Biochemist: The surface this nanobody covers is a mostly helical face of a hemerythrin family protein from Sporomusaceae. Numbering runs sequentially along each chain, with no antibody scheme.

The target: MALQGWESRFALNVPAMDADHQKLVSMISSLYDSMKKGESKQVVSQLVTELNSYASTHFENEEKMLAMNNHPEISLQKEQHIQFLNKIGEFKASVDVGKLNTSVEMLTYLNNWFLNHIMKIDIKYKK

The starting nanobody: QVQLVESGGGLVQPGRSLRLSCAASGYTFSKYSAAWYRQAPGKQRELVASIFISGRTIYADSVKGRFTISRDNGKNTVYLQMNSLKPEDTAVYYCNVAINEYWGQGTQVTVSS

Structure prediction before any mutation:
């Protein structure tokens, strides 16, 4: 089963955020492909660490933008971002114990969760 | 910055129990998953147990049913209760928080007659 990829309907017309969101979707897709190719758990685990780093930086930047614009739901955004990072952590632990089938399902869930976050939460700052 | 200090290791006989502690300093400990890893001489570091924000846990098959990971967010501390210890559990045990970003110095556990 293929992951849901980037589509134009996810754009929020905030170029820096759209670029980051598109990159995050791309990184999740690349990670999924690496697992399907049978890359070692060490390689997959490193890719998860890179995803976490990019996501953390993106969320920090997004939260700064929202604070500068006095976004009314910045607290909800921060809570959602912590949930996303926690899901990455759960995924990494699953990879590290060698539960590959569970890890693929978790990554699919993570991807769908992120896209729904854009469409239901980030949409509120769409320009 | 998060700093992690492991304690509670030691030399014990097979079948006995130990409780490891990992004290974190810094902040927002409760907002991250935490884990115990171990490394035996000449082997790669392996995940022993992880505990998530939700409270859900995951264990390596080799320790399932014998080890229990828990945490006390009020004390910023993660625990590993190790029961029914075996010689193959001999290793340096490391605490990890925030997905490999912060590691302690490790605590030695030796299970030997």
């Amino acid at each position: 089963m293929a992951l849901q990829g980037w589509e134009s309907r996810f754009a929020l017309n905030v170029p820096a955020m759209d670029a980051d969101h598109q990159k995050l979707v791309s990184m999740i897709s690349s990670l999924y492909d690496s697992m399907k190719k049978g890359e070692s758990k060490q390689v997959v685990s490193q890719l998860v660490t890179e995803l976490n780093s990019y996501a953390s930086t993106h969320f920090e930047n997004e939260e700064k933008m929202l604070a500068m614009n006095n976004h009314p739901e910045i607290s909800l955004q921060k809570e959602q971002h912590i949930q996303f990072l926690n899901k990455i952590g759960e995924f990494k632990a699953s990879v590290d114990v060698g539960k590959l089938n569970t890890s693929v399902e978790m990554l699919t869930y993570l991807n769908n969760w992120f896209l729904n976050h854009i469409m239901k939460i980030d949409i509120k700052y769409k320009k | 910055q998060v700093q992690l200090v492991e304690s509670g290791g030691g030399l014990v006989q097979p079948g006995r129990s130990l409780r490891l502690s990992c004290a974190a300093s810094g902040y927002t400990f409760s907002k991250y998953s935490a884990a115990w890893y171990r490394q035996a001489p000449g082997k790669q570091r392996e995940l022993v147990a992880s505990i998530f924000i939700s409270g859900r846990t995951i264990y390596a098959d080799s320790v399932k049913g014998r080890f229990t990971i828990s945490r006390d967010n009020g004390k910023n501390t993660v625990y590993l209760q190790m029961n029914s210890l075996k010689p193959e559990d001999t290793a340096v045990y490391y605490c990890n928080v925030a997905i490999n970003e912060y590691w302690g110095q490790g605590t030695q556990v030796t299970v030997s007659s």

How do they meet?

Structural biologist: The binder's CDR2 and framework cover a hydrophobic patch around target A93 and V97, while CDR3 sits near target N52 and G89. All structures and binding effects here are computed, and would need experiments to confirm them.

Biochemist: What happens with S50→Q, Y59→L and I99→L in the binder?

Structural biologist: In CDR2, S50 grazes target A93 and Y59 grazes target V97; I99 in CDR3 rests against target N52, I88, G89 and K92. The mutant scores far below the start. No reliable pose emerges, and the three effects can't be separated.

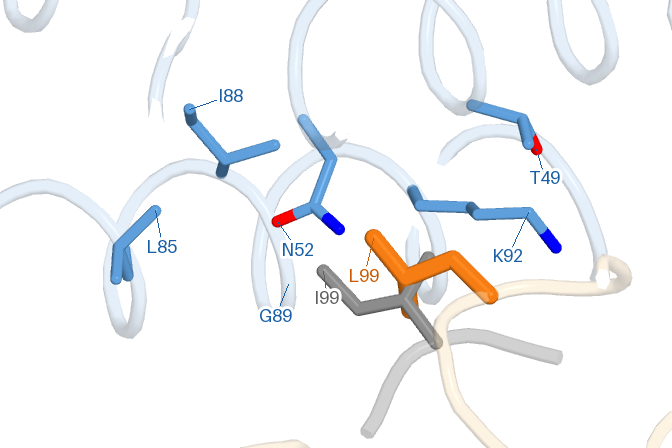
I99→L near target N52, I88, G89 and K92, with the old side chain gray, the new one orange and target residues blue. These views use one predicted model apiece and draw its polar contacts as dashes; some don't hold up in repeat predictions, and the text doesn't count them.

Biochemist: And S50→L with R56→Y?

Structural biologist: S50 lies just by target A93, and R56, also in CDR2, forms a salt bridge with target E90. Predicted binding is far weaker, with no dependable placement. Tyrosine can't supply the positive charge, though the larger leucine may also contribute.

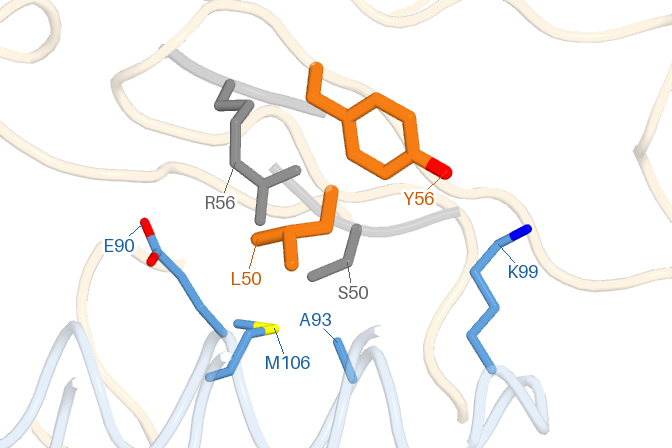
S50→L and R56→Y with target E90, A93, K99 and M106.

Biochemist: What about S33→H and F52→Y?

Structural biologist: S33 in CDR1 brushes target N86 and G89, while F52 in CDR2 lies against target E90 and A93. This pair also scores far below the start. Both mutations add size and might crowd the helix, but the pose is too uncertain to tell.

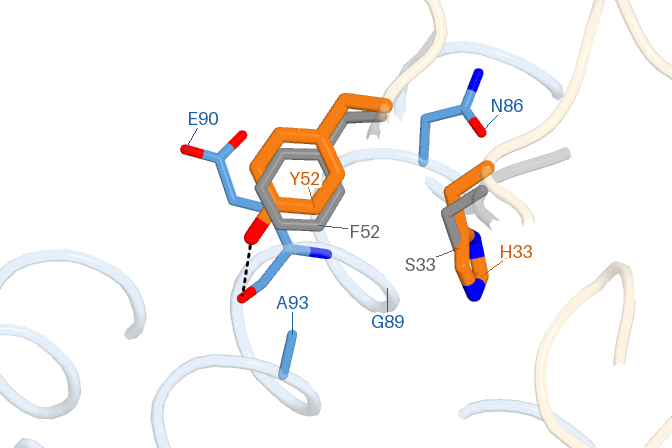
S33→H and F52→Y with target N86, G89, E90 and A93.

Biochemist: How does Y59→V fare?

Structural biologist: Y59 only skims target V97, and the mutant scores about level with the start. Valine makes no steady contact, while framework Q44 settles against target Q42. The ring seems dispensable here, but the start stays in place.

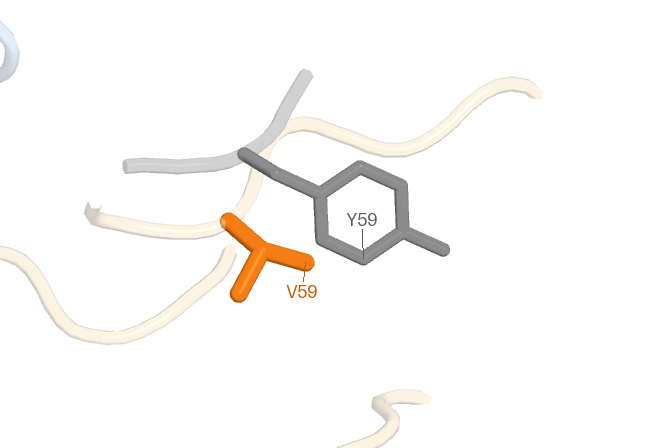
Y59→V, with no target residue close enough to draw.

Biochemist: What do I58→Y and N100→Y do?

Structural biologist: I58 in CDR2 covers target A93, V97 and K99; N100 in CDR3 lightly meets target T49 and K92. The mutant is predicted to bind far more weakly and has no trustworthy pose. A ring may fit poorly where isoleucine sat, though either mutation could be responsible.

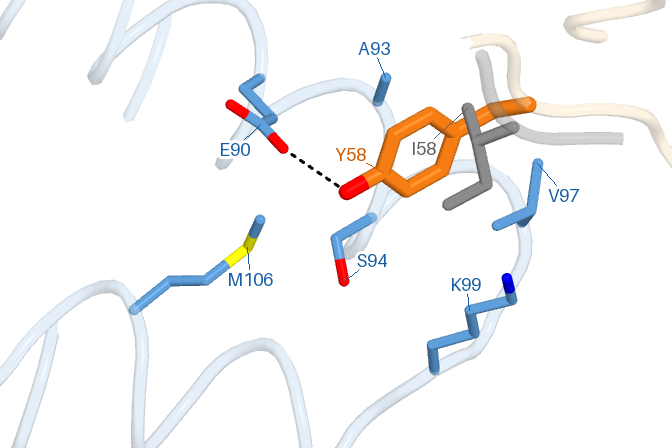
I58→Y among target A93, S94, V97 and K99.

Biochemist: And K31→R in CDR1?

Structural biologist: K31 just reaches target I82. Predicted binding is essentially unchanged, so lysine stays. Arginine does gain a salt bridge to target E79 and a backbone hydrogen bond to target N86, but these may merely repay the cost of displacing water.

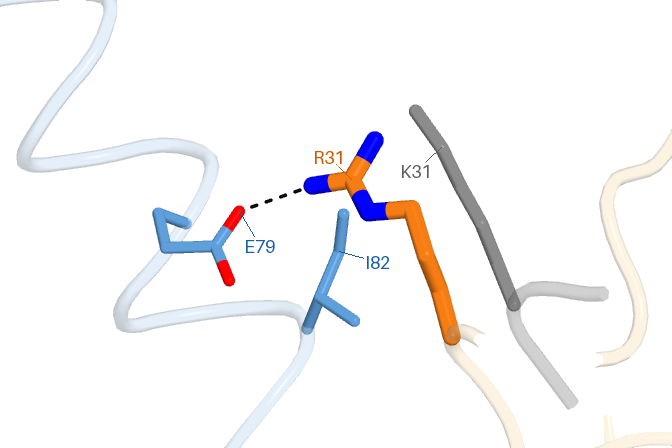
K31→R beside target E79 and I82.

Biochemist: What about A98→P in CDR3?

Structural biologist: A98 has no consistent target contact. The mutant is predicted to bind far more tightly and becomes the best design so far. Proline rests on target L85 and the pose shifts: I99 gains a backbone hydrogen bond to target S56, which N100 also contacts. I99 loosens from target N52 and K92, and binder I53 from target N86. Proline restricts the backbone, so it may hold the loop in a useful shape while adding hydrophobic contact.

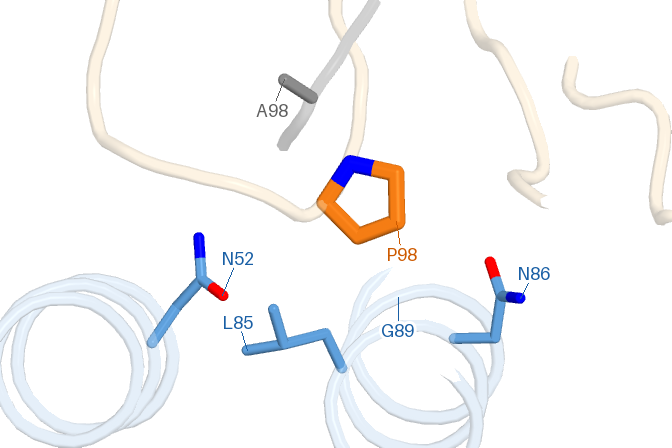
A98→P with target N52, L85, N86 and G89.

Biochemist: With that proline carried forward, what does Y59→L do?

Structural biologist: Y59 still grazes target V97. The mutant scores below the best design so far. Leucine keeps that faint touch, but CDR3 loses its new contacts with target L85 and S56. Nothing local explains this apparently indirect effect.

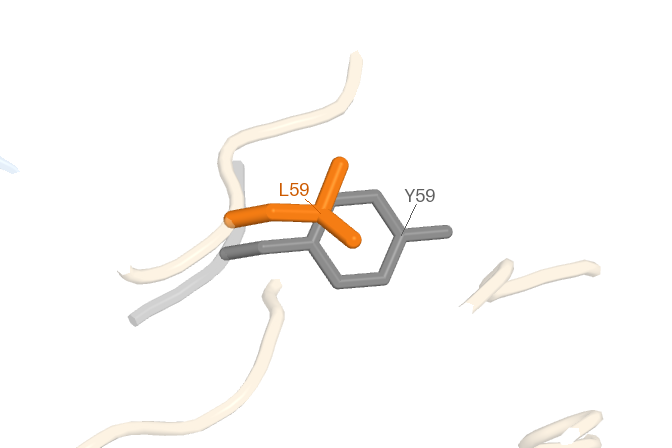
Y59→L, with no target residue within drawing range.

Biochemist: And F52→H with I58→W?

Structural biologist: F52 sits on target E90 and A93, and I58 on target A93 and V97. Binding is expected to be far weaker, and no pose is convincing. Histidine is more polar and tryptophan much bulkier, so either might spoil the fit over the target's small alanine.

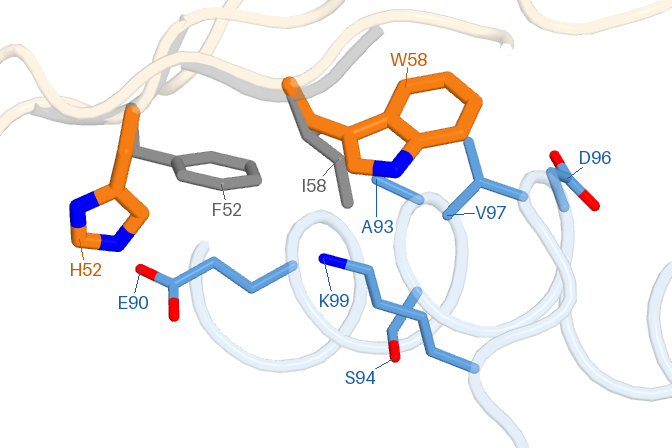
F52→H and I58→W laid onto the earlier design's pose, near target E90, A93 and V97.

Biochemist: What happens with Y32→V in CDR1?

Structural biologist: Y32 leans on target I82 and L85. This mutant scores far below the best design so far. Valine hardly reaches target I82 and N86. Despite gains elsewhere, K31 loses its contacts with those two, and framework Y37 its hydrogen bond to target K92. Valine is probably too short to replace the ring.

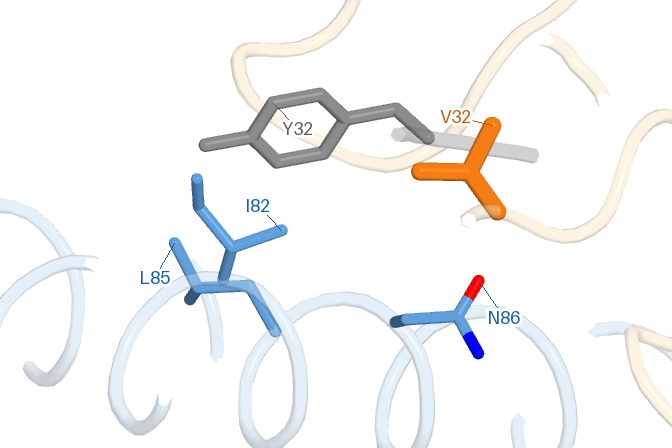
Y32→V facing target I82, L85 and N86.

Biochemist: Suppose Y32→R comes with S50→I and Y59→T?

Structural biologist: Y32 has the same partners, while S50 and Y59 skim target A93 and V97 respectively. Much weaker binding is predicted. In a shifted pose, arginine meets target N86, isoleucine meets target A93, and threonine brushes target K99. The same K31 and Y37 contacts disappear, which suggests a role for the ring at 32 without isolating it.

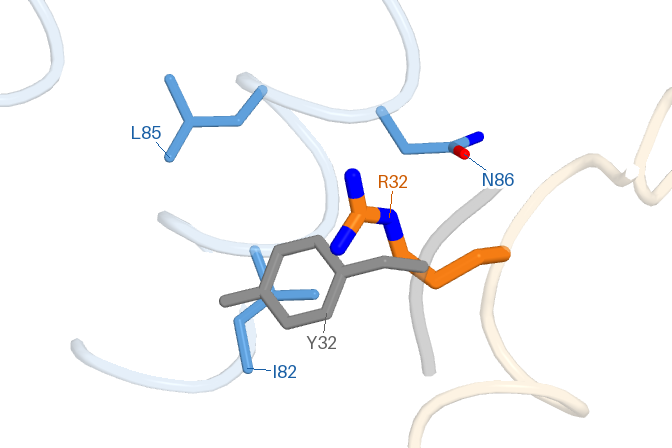
Y32→R facing target I82, L85 and N86.

Biochemist: How about I53→E and I99→F?

Structural biologist: I53 in CDR2 grazes target N86, and I99 has its backbone hydrogen bond to target S56. The pair scores far below the best design so far. Glutamate lies against target N86, but phenylalanine only skims target N52 and S56. CDR3 gains hydrogen bonds while losing packing against target L85 and S56, perhaps rearranging around the ring.

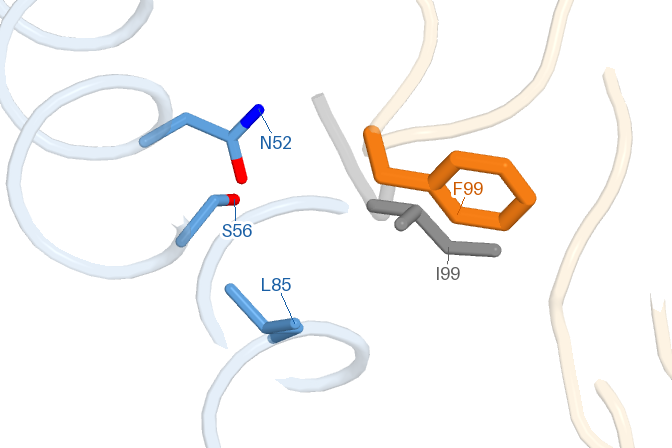
I99→F near target N52, S56 and L85.

Biochemist: What does N100→L do?

Structural biologist: N100 rests against target S56. The mutant is predicted to bind far more weakly. Leucine finds no lasting contact, P98 leaves target L85, and I99 trades its bond to target S56 for packing against target L85 and N86. In this version of the loop, asparagine may help hold the arrangement.

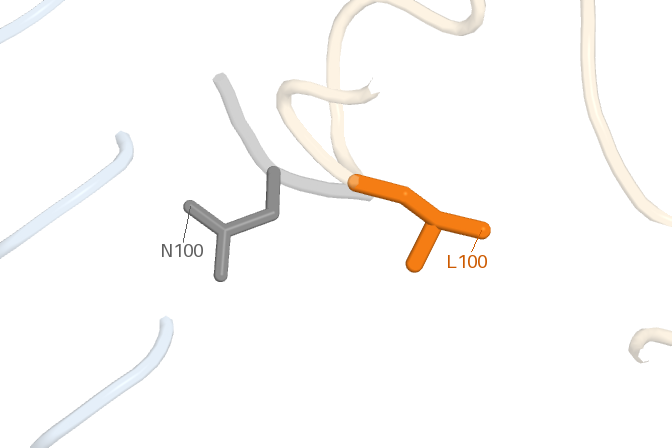
N100→L, with the old binder laid onto the new pose and no target residue near enough to draw.

Biochemist: And S33→L with I53→V?

Structural biologist: S33 makes a backbone hydrogen bond to target N86, which I53 brushes. This pair scores above the best design so far and replaces it. Leucine keeps the bond and spreads over target N86, G89 and E90, while valine stays marginal. The backbone bond to target S56 passes from I99 to N100, and R56 loses its salt bridge. Leucine plausibly fills space over the glycine, although neither mutation is tested alone.

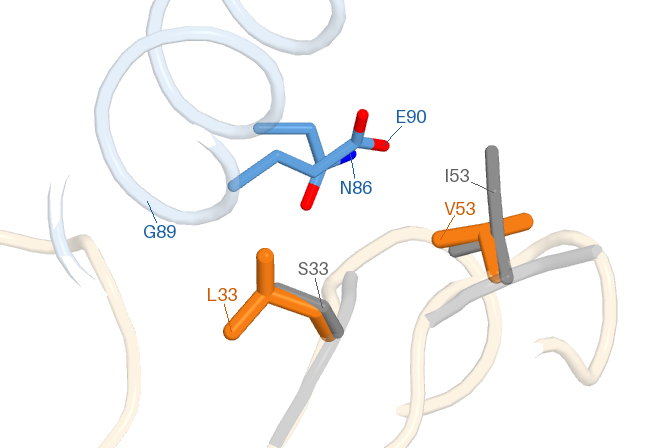
S33→L and I53→V with target N86, G89 and E90.

Biochemist: From there, what about A34→M, I99→V and N100→L?

Structural biologist: A34 in CDR1 has no steady contact, I99 now grazes target N52 and S56, and N100 hydrogen-bonds to target S53 and S56. The mutant is predicted to bind more tightly, so all three are kept. Valine makes a backbone hydrogen bond to target N52 and nestles against target L85 and N86; methionine and leucine make no steady contact. R56 regains its salt bridge and binder E101 bonds to target N52, though Y32 and P98 leave target L85. The changed surroundings may be why N100→L is now tolerated, but no single mutation can take the credit.

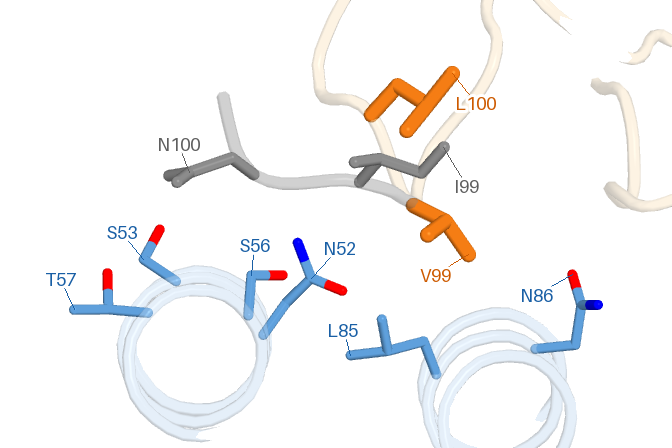
I99→V and N100→L near target N52, S53, S56, L85 and N86.

Biochemist: What comes of Y32→R, I58→W and E101→Q?

Structural biologist: Y32 contacts target I82, I58 covers target A93, S94, V97 and K99, and E101 in CDR3 hydrogen-bonds to target N52 and S53. The mutant scores far below the best design so far, without a reliable pose. That fits earlier results involving 32 and 58, but the cause remains unresolved.

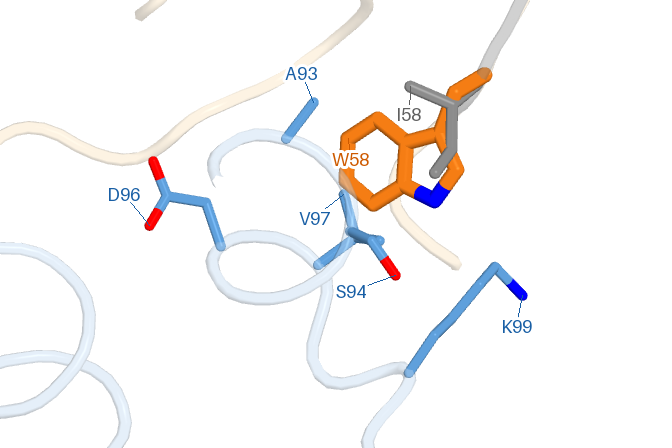
I58→W laid onto the earlier design's pose, near target A93, S94, V97 and K99.

Biochemist: And K31→Y?

Structural biologist: K31 lies against target I82 and makes a backbone hydrogen bond to target N86. Predicted binding hardly moves, and lysine is retained. Tyrosine preserves both contacts, presumably because neither requires a particular side chain.

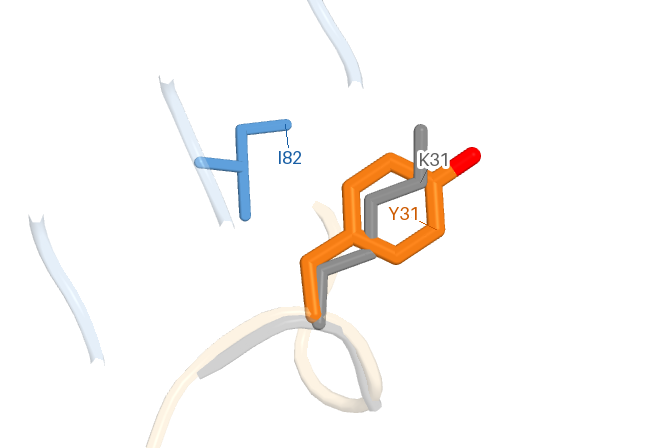
K31→Y beside target I82.

Biochemist: What about L33→D?

Structural biologist: L33 covers target N86, G89 and E90. The mutant is predicted to bind far more weakly. Aspartate keeps the backbone bond to target N86 but leaves the glycine and puts negative charge beside target E90. Y37 loses its bonds to target K92 and D96, and F52 its contact with target A93. Repulsion and lost hydrophobic packing are the likely causes.

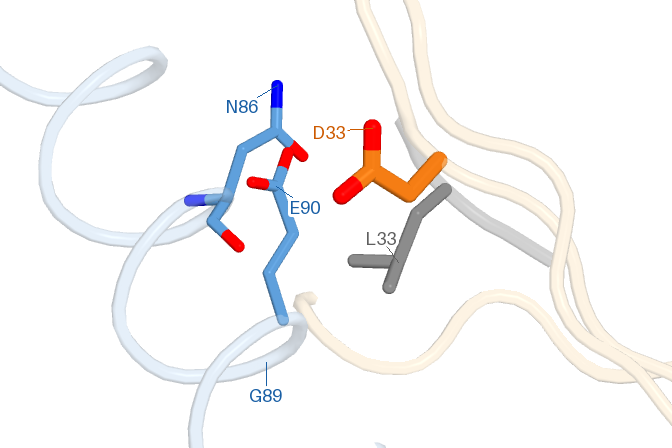
L33→D with target N86, G89 and E90.

Biochemist: Which design is best overall?

Structural biologist: The one carrying S33→L, A34→M, I53→V, A98→P, I99→V and N100→L. It scores far above the start, and its interface is modelled with confidence.

Its sequence: QVQLVESGGGLVQPGRSLRLSCAASGYTFSKYLMAWYRQAPGKQRELVASIFVSGRTIYADSVKGRFTISRDNGKNTVYLQMNSLKPEDTAVYYCNVPVLEYWGQGTQVTVSS

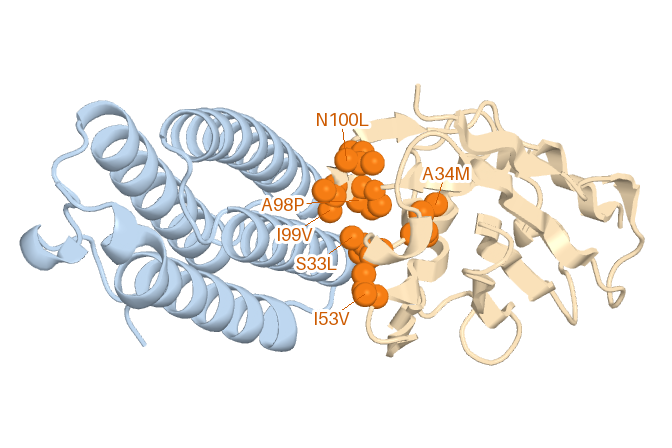
The final complex, with the target pale blue, the binder pale orange and side chains that differ from the start as orange spheres.

Biochemist: So what does this target want from a binder?

Structural biologist: The predictions favor hydrophobic coverage along one helix: aromatic Y32 on target I82, aliphatic L33 over target G89, F52 on target A93, and L47 and I58 around target V97. Polar partners flank that strip, with R56 pairing with target E90, Y37 with target K92 and D96, and E101 with target N52 and S53.

In CDR3 they favor proline at 98, the only gain traced to a single mutation. Its role may be loop shape, since compact V99 ends up holding the contact with target L85. Binder position 31 tolerates other large side chains.

They argue against negative charge at 33 and against losing the ring at 32. Less certainly, because those mutations come in combinations, they disfavor rings at 58 or 99, larger residues at 50, and replacing F52 or R56. Mutations at 59 and 100 need judging in the context of the whole design.